The target is an SseB family protein from Carbonactinospora thermoautotrophica, and the binder is a 64-residue miniprotein. No affinity measurements lie behind what follows: the structures and the outcomes are all predictions.

Target sequence: MSETGPEGLQNSMEAALARLVDGGDHLEFLQALAGSEVLLPQPEGHGEQTVLPIMQEQDGQQFIPAFTSTERLAEAGLADQEVVAVGGAELGAHWPADPLPLTLNPGSEISVAVPPEAMRALPNLLGS

Starting design: MYISIREFYEELQKEGLNVSYEEFLKRLMEFIKKIKDKKLLKRYGIYYIPLKNGGWLIWIRKSN

The predicted pose of the binder on its target:
Amino acid sequence: MSETGPEGLQNSMEAALARLVDGGDHLEFLQALAGSEVLLPQPEGHGEQTVLPIMQEQDGQQFIPAFTSTERLAEAGLADQEVVAVGGAELGAHWPADPLPLTLNPGSEISVAVPPEAMRALPNLLGS
Amino acid sequence: MYISIREFYEELQKEGLNVSYEEFLKRLMEFIKKIKDKKLLKRYGIYYIPLKNGGWLIWIRKSN
């Protein structure tokens, strides 16, 4: 059995993401995101600092990437990149004023963009 | 300490930079392409990861 922390939470997050991609409930997904940790790539040697990554695709669109597992990081070509785990509600509480969305699992079949207003709402979804 | 590329732009604006974010990015990418060497870029405080799809990740390191 895996020694990763609450596997149910990580599997719950990916399950909620998969259901959303298949046409599932948006509120259910946002509640799962608010209560889960996601992985943010960080520059080598970031120390105790967490810096929101900005990814740009070839078409010029920018977003803040986050990943639901190390497997999804590897799919994006970031297997060797340092990461930090951050709670979705915590991300939302400090979401920058810029209108950047969060994109979960960019480049994956189970990729979703979360608008900035939805990210900022996440702290309100904890514990309903 | 690291900051995002948008935070870097905002700091430069406070110091008098008067160009759009898009023009700033164009100039930064031209500089990155000119240097090419990731080790040298890191010495300039630029942590640059090109992606397979042609995109990128960038962080800026400020001096301590």

The starting design lays its two strands against the target. Binder Trp56 pairs backbone to backbone with target Gln56, Leu57 rests on target Met55 and Leu78, and Trp59 covers target Pro41, Gln42, Pro43, Val51 and Pro53. From the binder's first helix, Ile5 and Arg6 reach target Ile54, while Tyr2, near the start of the chain, lies by target Pro43 and His46. Each trial is compared with the template, meaning the best design so far, which at first is this one.

What does Leu51Glu do in the binder's first strand, where the leucine lies against target Met55?

The replacement is predicted to be damaging. The variant has no reliable pose, so its contacts cannot be described. A carboxylate is probably a poor partner for the greasy methionine side chain, since it would have to give up water without gaining a compensating bond. Leu51 stays.

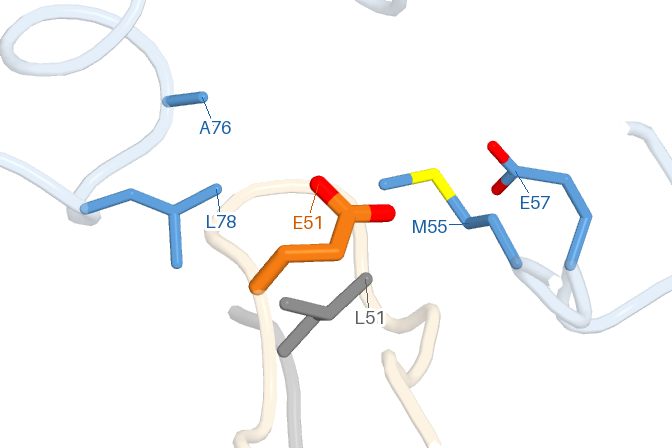
Leu51Glu is shown near target Met55, Glu57, Ala76 and Leu78, with the old side chain gray, the new one orange and target residues blue, as in all the close-ups. In every panel, a dashed line is a polar contact in that particular model; only those that persist from model to model count as bonds in the text.

How does Arg6Tyr fare in the first helix, where the arginine touches target Ile54 and Leu100 and forms a salt bridge with Asp98?

Computed binding goes down, and the binder can no longer be placed with confidence. Tyrosine has neither the positive charge nor the flexibility of arginine, so a lost salt bridge and an awkward fit are both plausible causes. The template is unchanged.

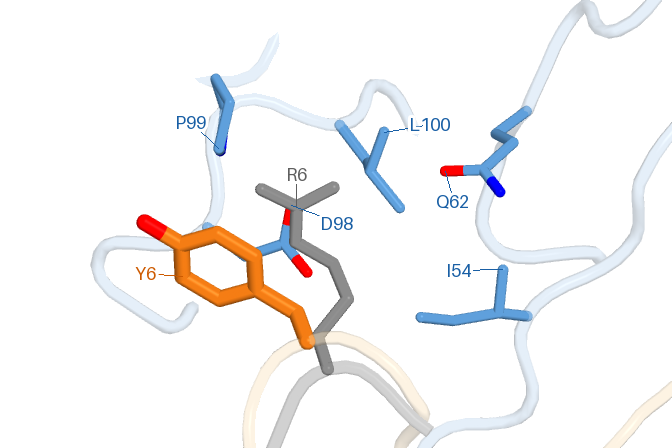
Arg6Tyr is shown with target Ile54, Gln62, Asp98, Pro99 and Leu100.

And what of Arg6Lys, which replaces the same arginine beside target Ile54, Leu100 and Asp98?

This is predicted to be tolerated, with about the same standing as the template. Lysine keeps the salt bridge to Asp98 and lies along Ile54, Asp98 and Leu100. In this pose, a long, flexible chain with a positive tip seems to be enough. With no clear gain, the template keeps arginine.

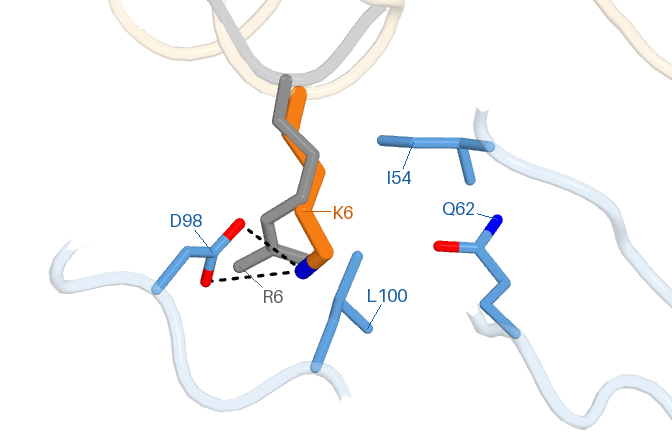
Arg6Lys is shown with target Ile54, Gln62, Asp98 and Leu100.

What follows from Tyr21Phe in the second helix, where the tyrosine leans on target Gln62 and hydrogen bonds to it?

The trial lowers computed binding and yields no dependable pose. Phenylalanine differs only in lacking the hydroxyl, which suggests that the hydrogen bond matters and that the ring alone does not suit this polar neighbour. Tyr21 is retained.

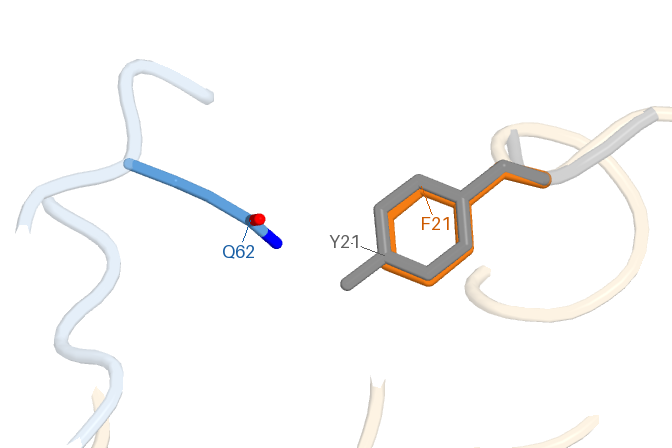
Tyr21Phe is shown beside target Gln62, with the variant laid onto the earlier design's pose.

How does the design respond to Tyr2Phe, at a loop residue that touches target Pro43 and His46 and hydrogen bonds to the backbone of Glu44 and, through its own backbone, to Gln49?

Computed binding goes up by a large margin. Phe2 occupies a different site, against target Thr50, Val86, Leu91 and His94, where a strand and a helix of the target come together. The likely explanation is that a ring without a hydroxyl can settle into this largely nonpolar patch without burying a polar group. This variant becomes the template.

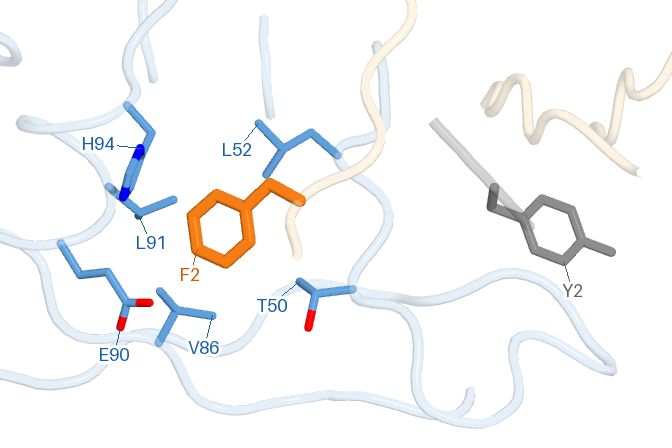
Tyr2Phe is shown with target Thr50, Leu52, Val86, Glu90, Leu91 and His94, with the old binder laid onto the new pose.

What happens with Trp56Arg in the second strand, where the tryptophan now contacts target Gln56 only through backbone hydrogen bonding?

It is predicted to be severely damaging, and no trustworthy pose emerges. Arginine could in principle make the same backbone bond, so the contacts do not explain the loss. A charged side chain may disturb the binder's own packing around this strand. The replacement is dropped.

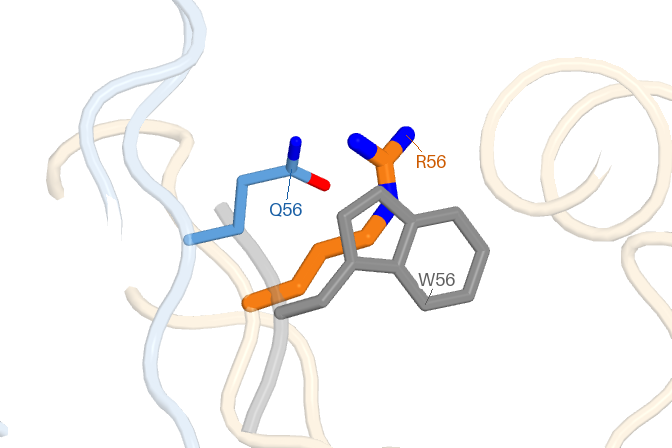
Trp56Arg is shown next to target Gln56.

What about Leu51Lys, a return to the first-strand leucine that rests on target Met55?

Computed binding falls steeply, again without a settled pose. Both a negative and a positive side chain have now done poorly here, which points to a need for nonpolar contact with the methionine, whatever the sign of the charge. The template keeps Leu51.

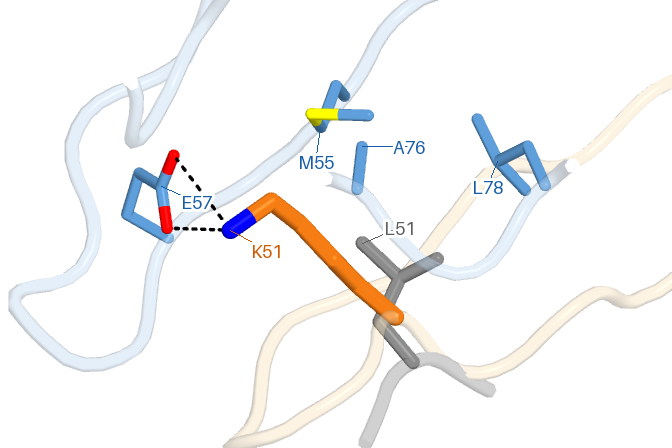
Leu51Lys is shown with target Met55, Glu57, Ala76 and Leu78.

Where does Ile58Leu lead, given that this second-strand isoleucine pairs its backbone with target Ile54?

Although it merely moves a methyl group, the replacement is predicted to be very damaging. Leu58 still makes the backbone pairing, so the contacts offer no explanation. Isoleucine branches at its beta carbon and favors strands more than leucine does, and it may hold this segment in better shape. Ile58 remains.

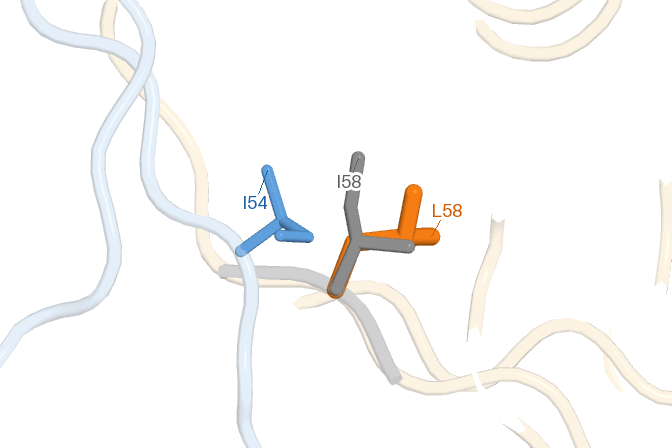
Ile58Leu is shown beside target Ile54.

What is the effect of Trp56Val, at the tryptophan whose backbone pairs with target Gln56?

This replacement is predicted to be advantageous. Val56 makes the same backbone bond, so the gain is not evident in its contacts. Valine is uncharged and well suited to strands, and it may steady the paired segment better than either tryptophan or arginine. Val56 joins Phe2 in the template.

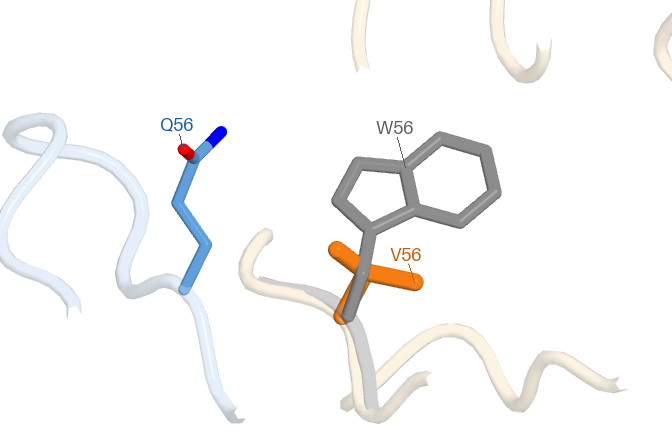
Trp56Val is shown next to target Gln56.

How does Arg6Lys fare on this template, where the arginine lies on target Pro96 and Ala97 and hydrogen bonds to the backbone of Ala97?

This time computed binding goes down sharply, and the pose becomes uncertain. Lysine could stand in when the job was a salt bridge to Asp98, but it may be unable to reproduce the reach and hydrogen-bond geometry of arginine's broad, flat tip against the target backbone. A replacement tolerated in one setting needs testing again once the contacts have moved. Arg6 stays.

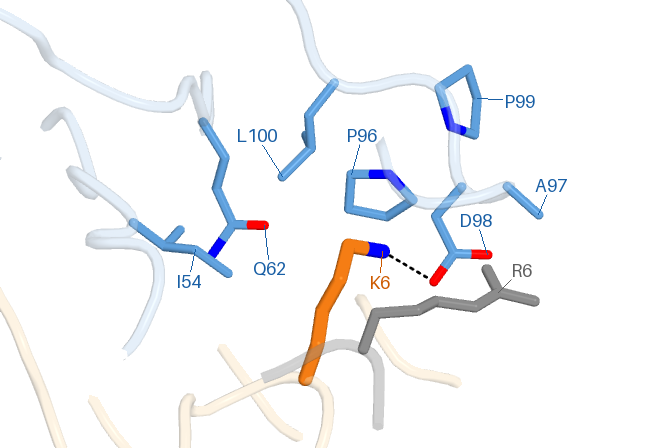
Arg6Lys is shown with target Ile54, Gln62, Pro96, Ala97, Asp98, Pro99 and Leu100.

What comes of Ile5Glu/Glu10Leu in the first helix, where the isoleucine sits on target Ile54 and the glutamate only grazes target Ala97?

Together they are predicted to be highly damaging. Glu5 hydrogen bonds to target Gln56, Leu10 finds no lasting partner, and the pose shifts. Binder Phe2 leaves target Thr50, Leu52 and Val86 and returns to Pro43, His46 and Gln49, much as Tyr2 sat at the start. Losing the nonpolar contact with Ile54 may be what moves the binder, but this trial cannot separate the two replacements. Neither is kept.

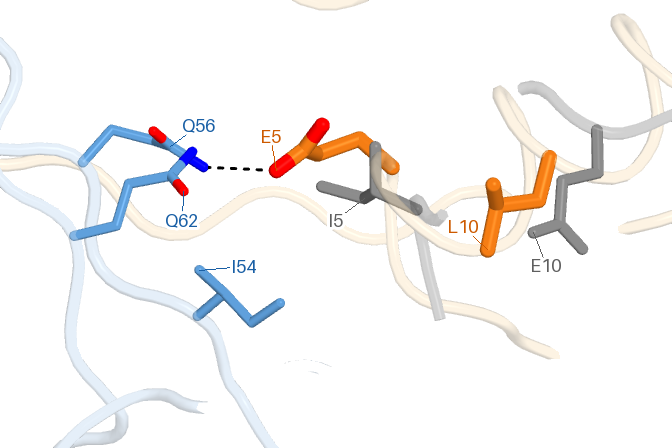
Ile5Glu/Glu10Leu is shown with target Ile54, Gln56 and Gln62, with the old binder laid onto the new pose.

What does Ile5Ser do by itself to the helix residue that rests on target Ile54?

Computed binding drops a long way. Ser5 hardly reaches Ile54, and its surroundings rearrange: binder Met29 and Ile58 come against Ile54, Leu25 moves from there to target Leu100, and Arg6 loses its packing against Ala97. In keeping with the glutamate variant, position 5 appears to need a sizeable hydrophobic side chain to seat the helix. The template retains isoleucine.

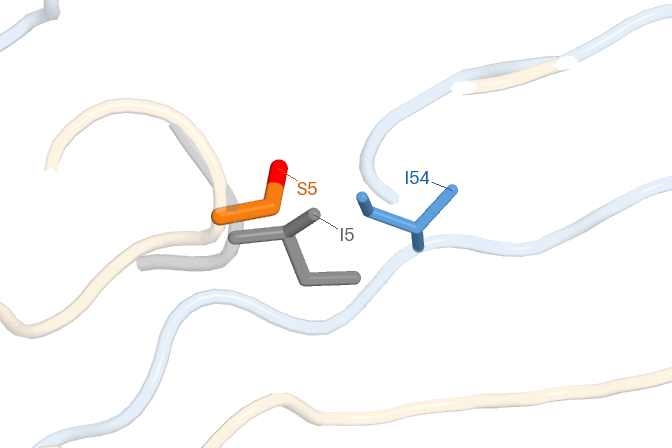
Ile5Ser is shown beside target Ile54.

And Phe2Tyr, at the ring that now lies among target Thr50, Leu52, Val86, Glu90, Leu91 and His94?

Restoring the hydroxyl is predicted to be strongly damaging, and it leaves no convincing pose. The result mirrors the earlier exchange at this position and supports the idea that the site has no good place for a polar group at the tip of the ring. Phe2 stays.

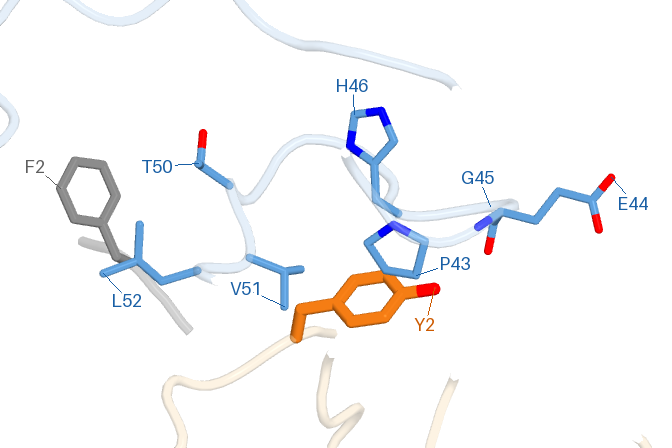
Phe2Tyr is shown with target Pro43, Glu44, Gly45, His46, Thr50, Val51 and Leu52, with the variant laid onto the earlier design's pose.

How does the second strand take Ile58Leu/Trp59Phe, when the isoleucine pairs with target Ile54 and the tryptophan covers target Pro41, Gln42, Pro43, Val51 and Pro53 while hydrogen bonding to the backbone of Pro41?

Computed binding goes down heavily, and no firm placement is found. Ile58Leu was already costly by itself on an earlier template, so this trial says little about the share of Trp59Phe. Both replacements are set aside.

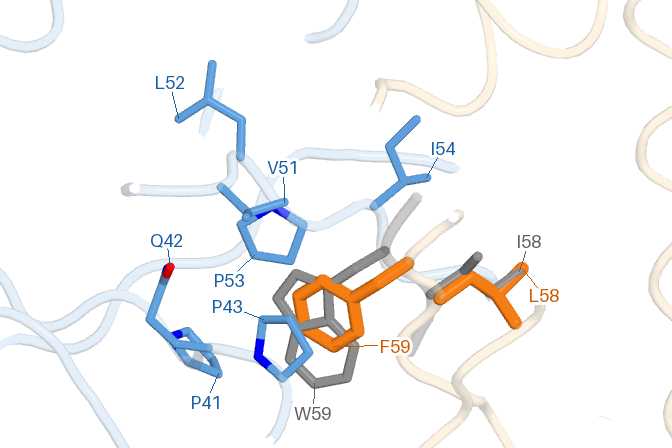
Ile58Leu/Trp59Phe is shown with target Pro41, Gln42, Pro43, Val51, Leu52, Pro53 and Ile54.

What does Trp59Phe do alone, replacing the ring that spans this proline-rich surface and bonds to target Pro41?

It too is predicted to be very damaging. Phe59 still touches target Gln42, Pro43, Val51 and Pro53, but both the packing and the hydrogen bond at Pro41 are gone. Elsewhere, binder Leu51 gains contact with target Leu78, while Arg6 comes away from Pro96 and Ala97 and Leu25 from Ile54. Tryptophan's larger ring and its NH donor probably anchor the binder in a way that phenylalanine cannot. Trp59 is kept.

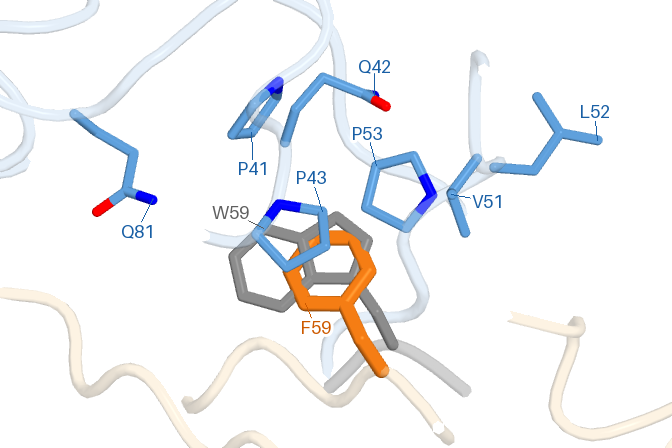
Trp59Phe is shown with target Pro41, Gln42, Pro43, Val51, Leu52, Pro53 and Gln81.

What results from Ile3Tyr/Arg61Pro, in loops near opposite ends of the binder? Ile3 touches target Gln49 and Val51 and pairs its backbone with Thr50 and Leu52, while Arg61 touches target His46 and Val51 and hydrogen bonds to the backbone of Gly45.

Computed binding goes up. Tyr3 preserves the backbone pairing and the contact with Gln49, though not with Val51. Pro61 lies on target Pro43 and His46 without the bond to Gly45, and binder Tyr47 also gains contact with His46. Proline may stiffen the binder's tail against this target loop, but neither replacement is tried alone, so the credit cannot be divided. Both are carried forward.

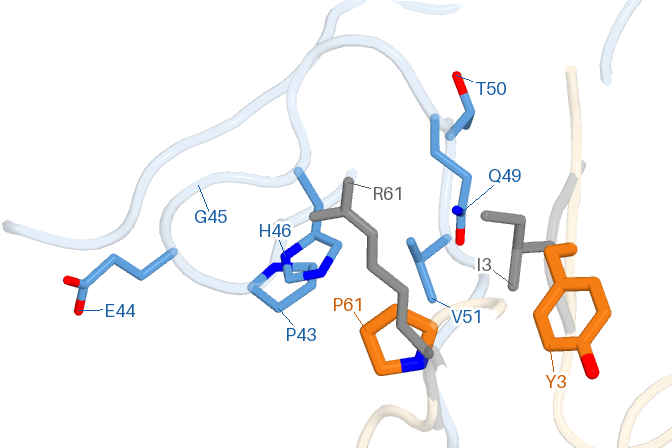
Ile3Tyr/Arg61Pro is shown with target Pro43, Glu44, Gly45, His46, Gln49, Thr50 and Val51.

That last variant is the best design overall. It carries Tyr2Phe/Ile3Tyr/Trp56Val/Arg61Pro, has a confidently modelled interface, and is predicted to bind far better than the starting design.

Final design: MFYSIREFYEELQKEGLNVSYEEFLKRLMEFIKKIKDKKLLKRYGIYYIPLKNGGVLIWIPKSN

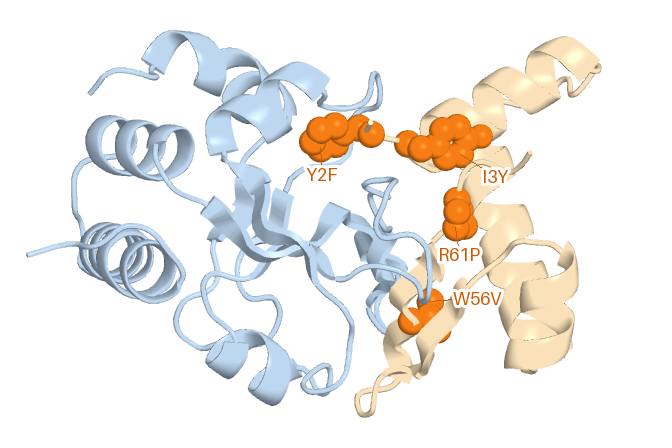
The whole final complex is shown with the target pale blue, the binder pale orange, and the side chains that differ from the start as orange spheres.

So what does this target want from a binder?

The predictions favor backbone pairing along target residues 50 to 56: binder Met1 and Tyr3 with Thr50, Tyr3 with Leu52, Ile58 with Ile54, and Val56 with Gln56. Beta-branched, nonpolar side chains do best among those tried at binder positions 56 and 58. Aromatic anchors flank this pairing, with phenylalanine at position 2 in the patch around target Leu52, Val86, Leu91 and His94, and tryptophan at 59 over target Pro41, Pro43 and Pro53.

They also favor hydrophobic side chains at binder positions 5 and 51, facing target Ile54 and Met55, and arginine at 6 against target Pro96 to Asp98. Tyrosine is preferred at 21, where it hydrogen bonds to target Asp98 in the final model, although it is tested only in the starting pose. Tyr3 and Pro61 are favored as a pair.

The changes to avoid, by these predictions, are charges at binder positions 51 and 56, a polar side chain at 5, and tyrosine at 6. Even close substitutes carry a large computed cost once Phe2 is seated: tyrosine at 2, lysine at 6, leucine at 58 and phenylalanine at 59.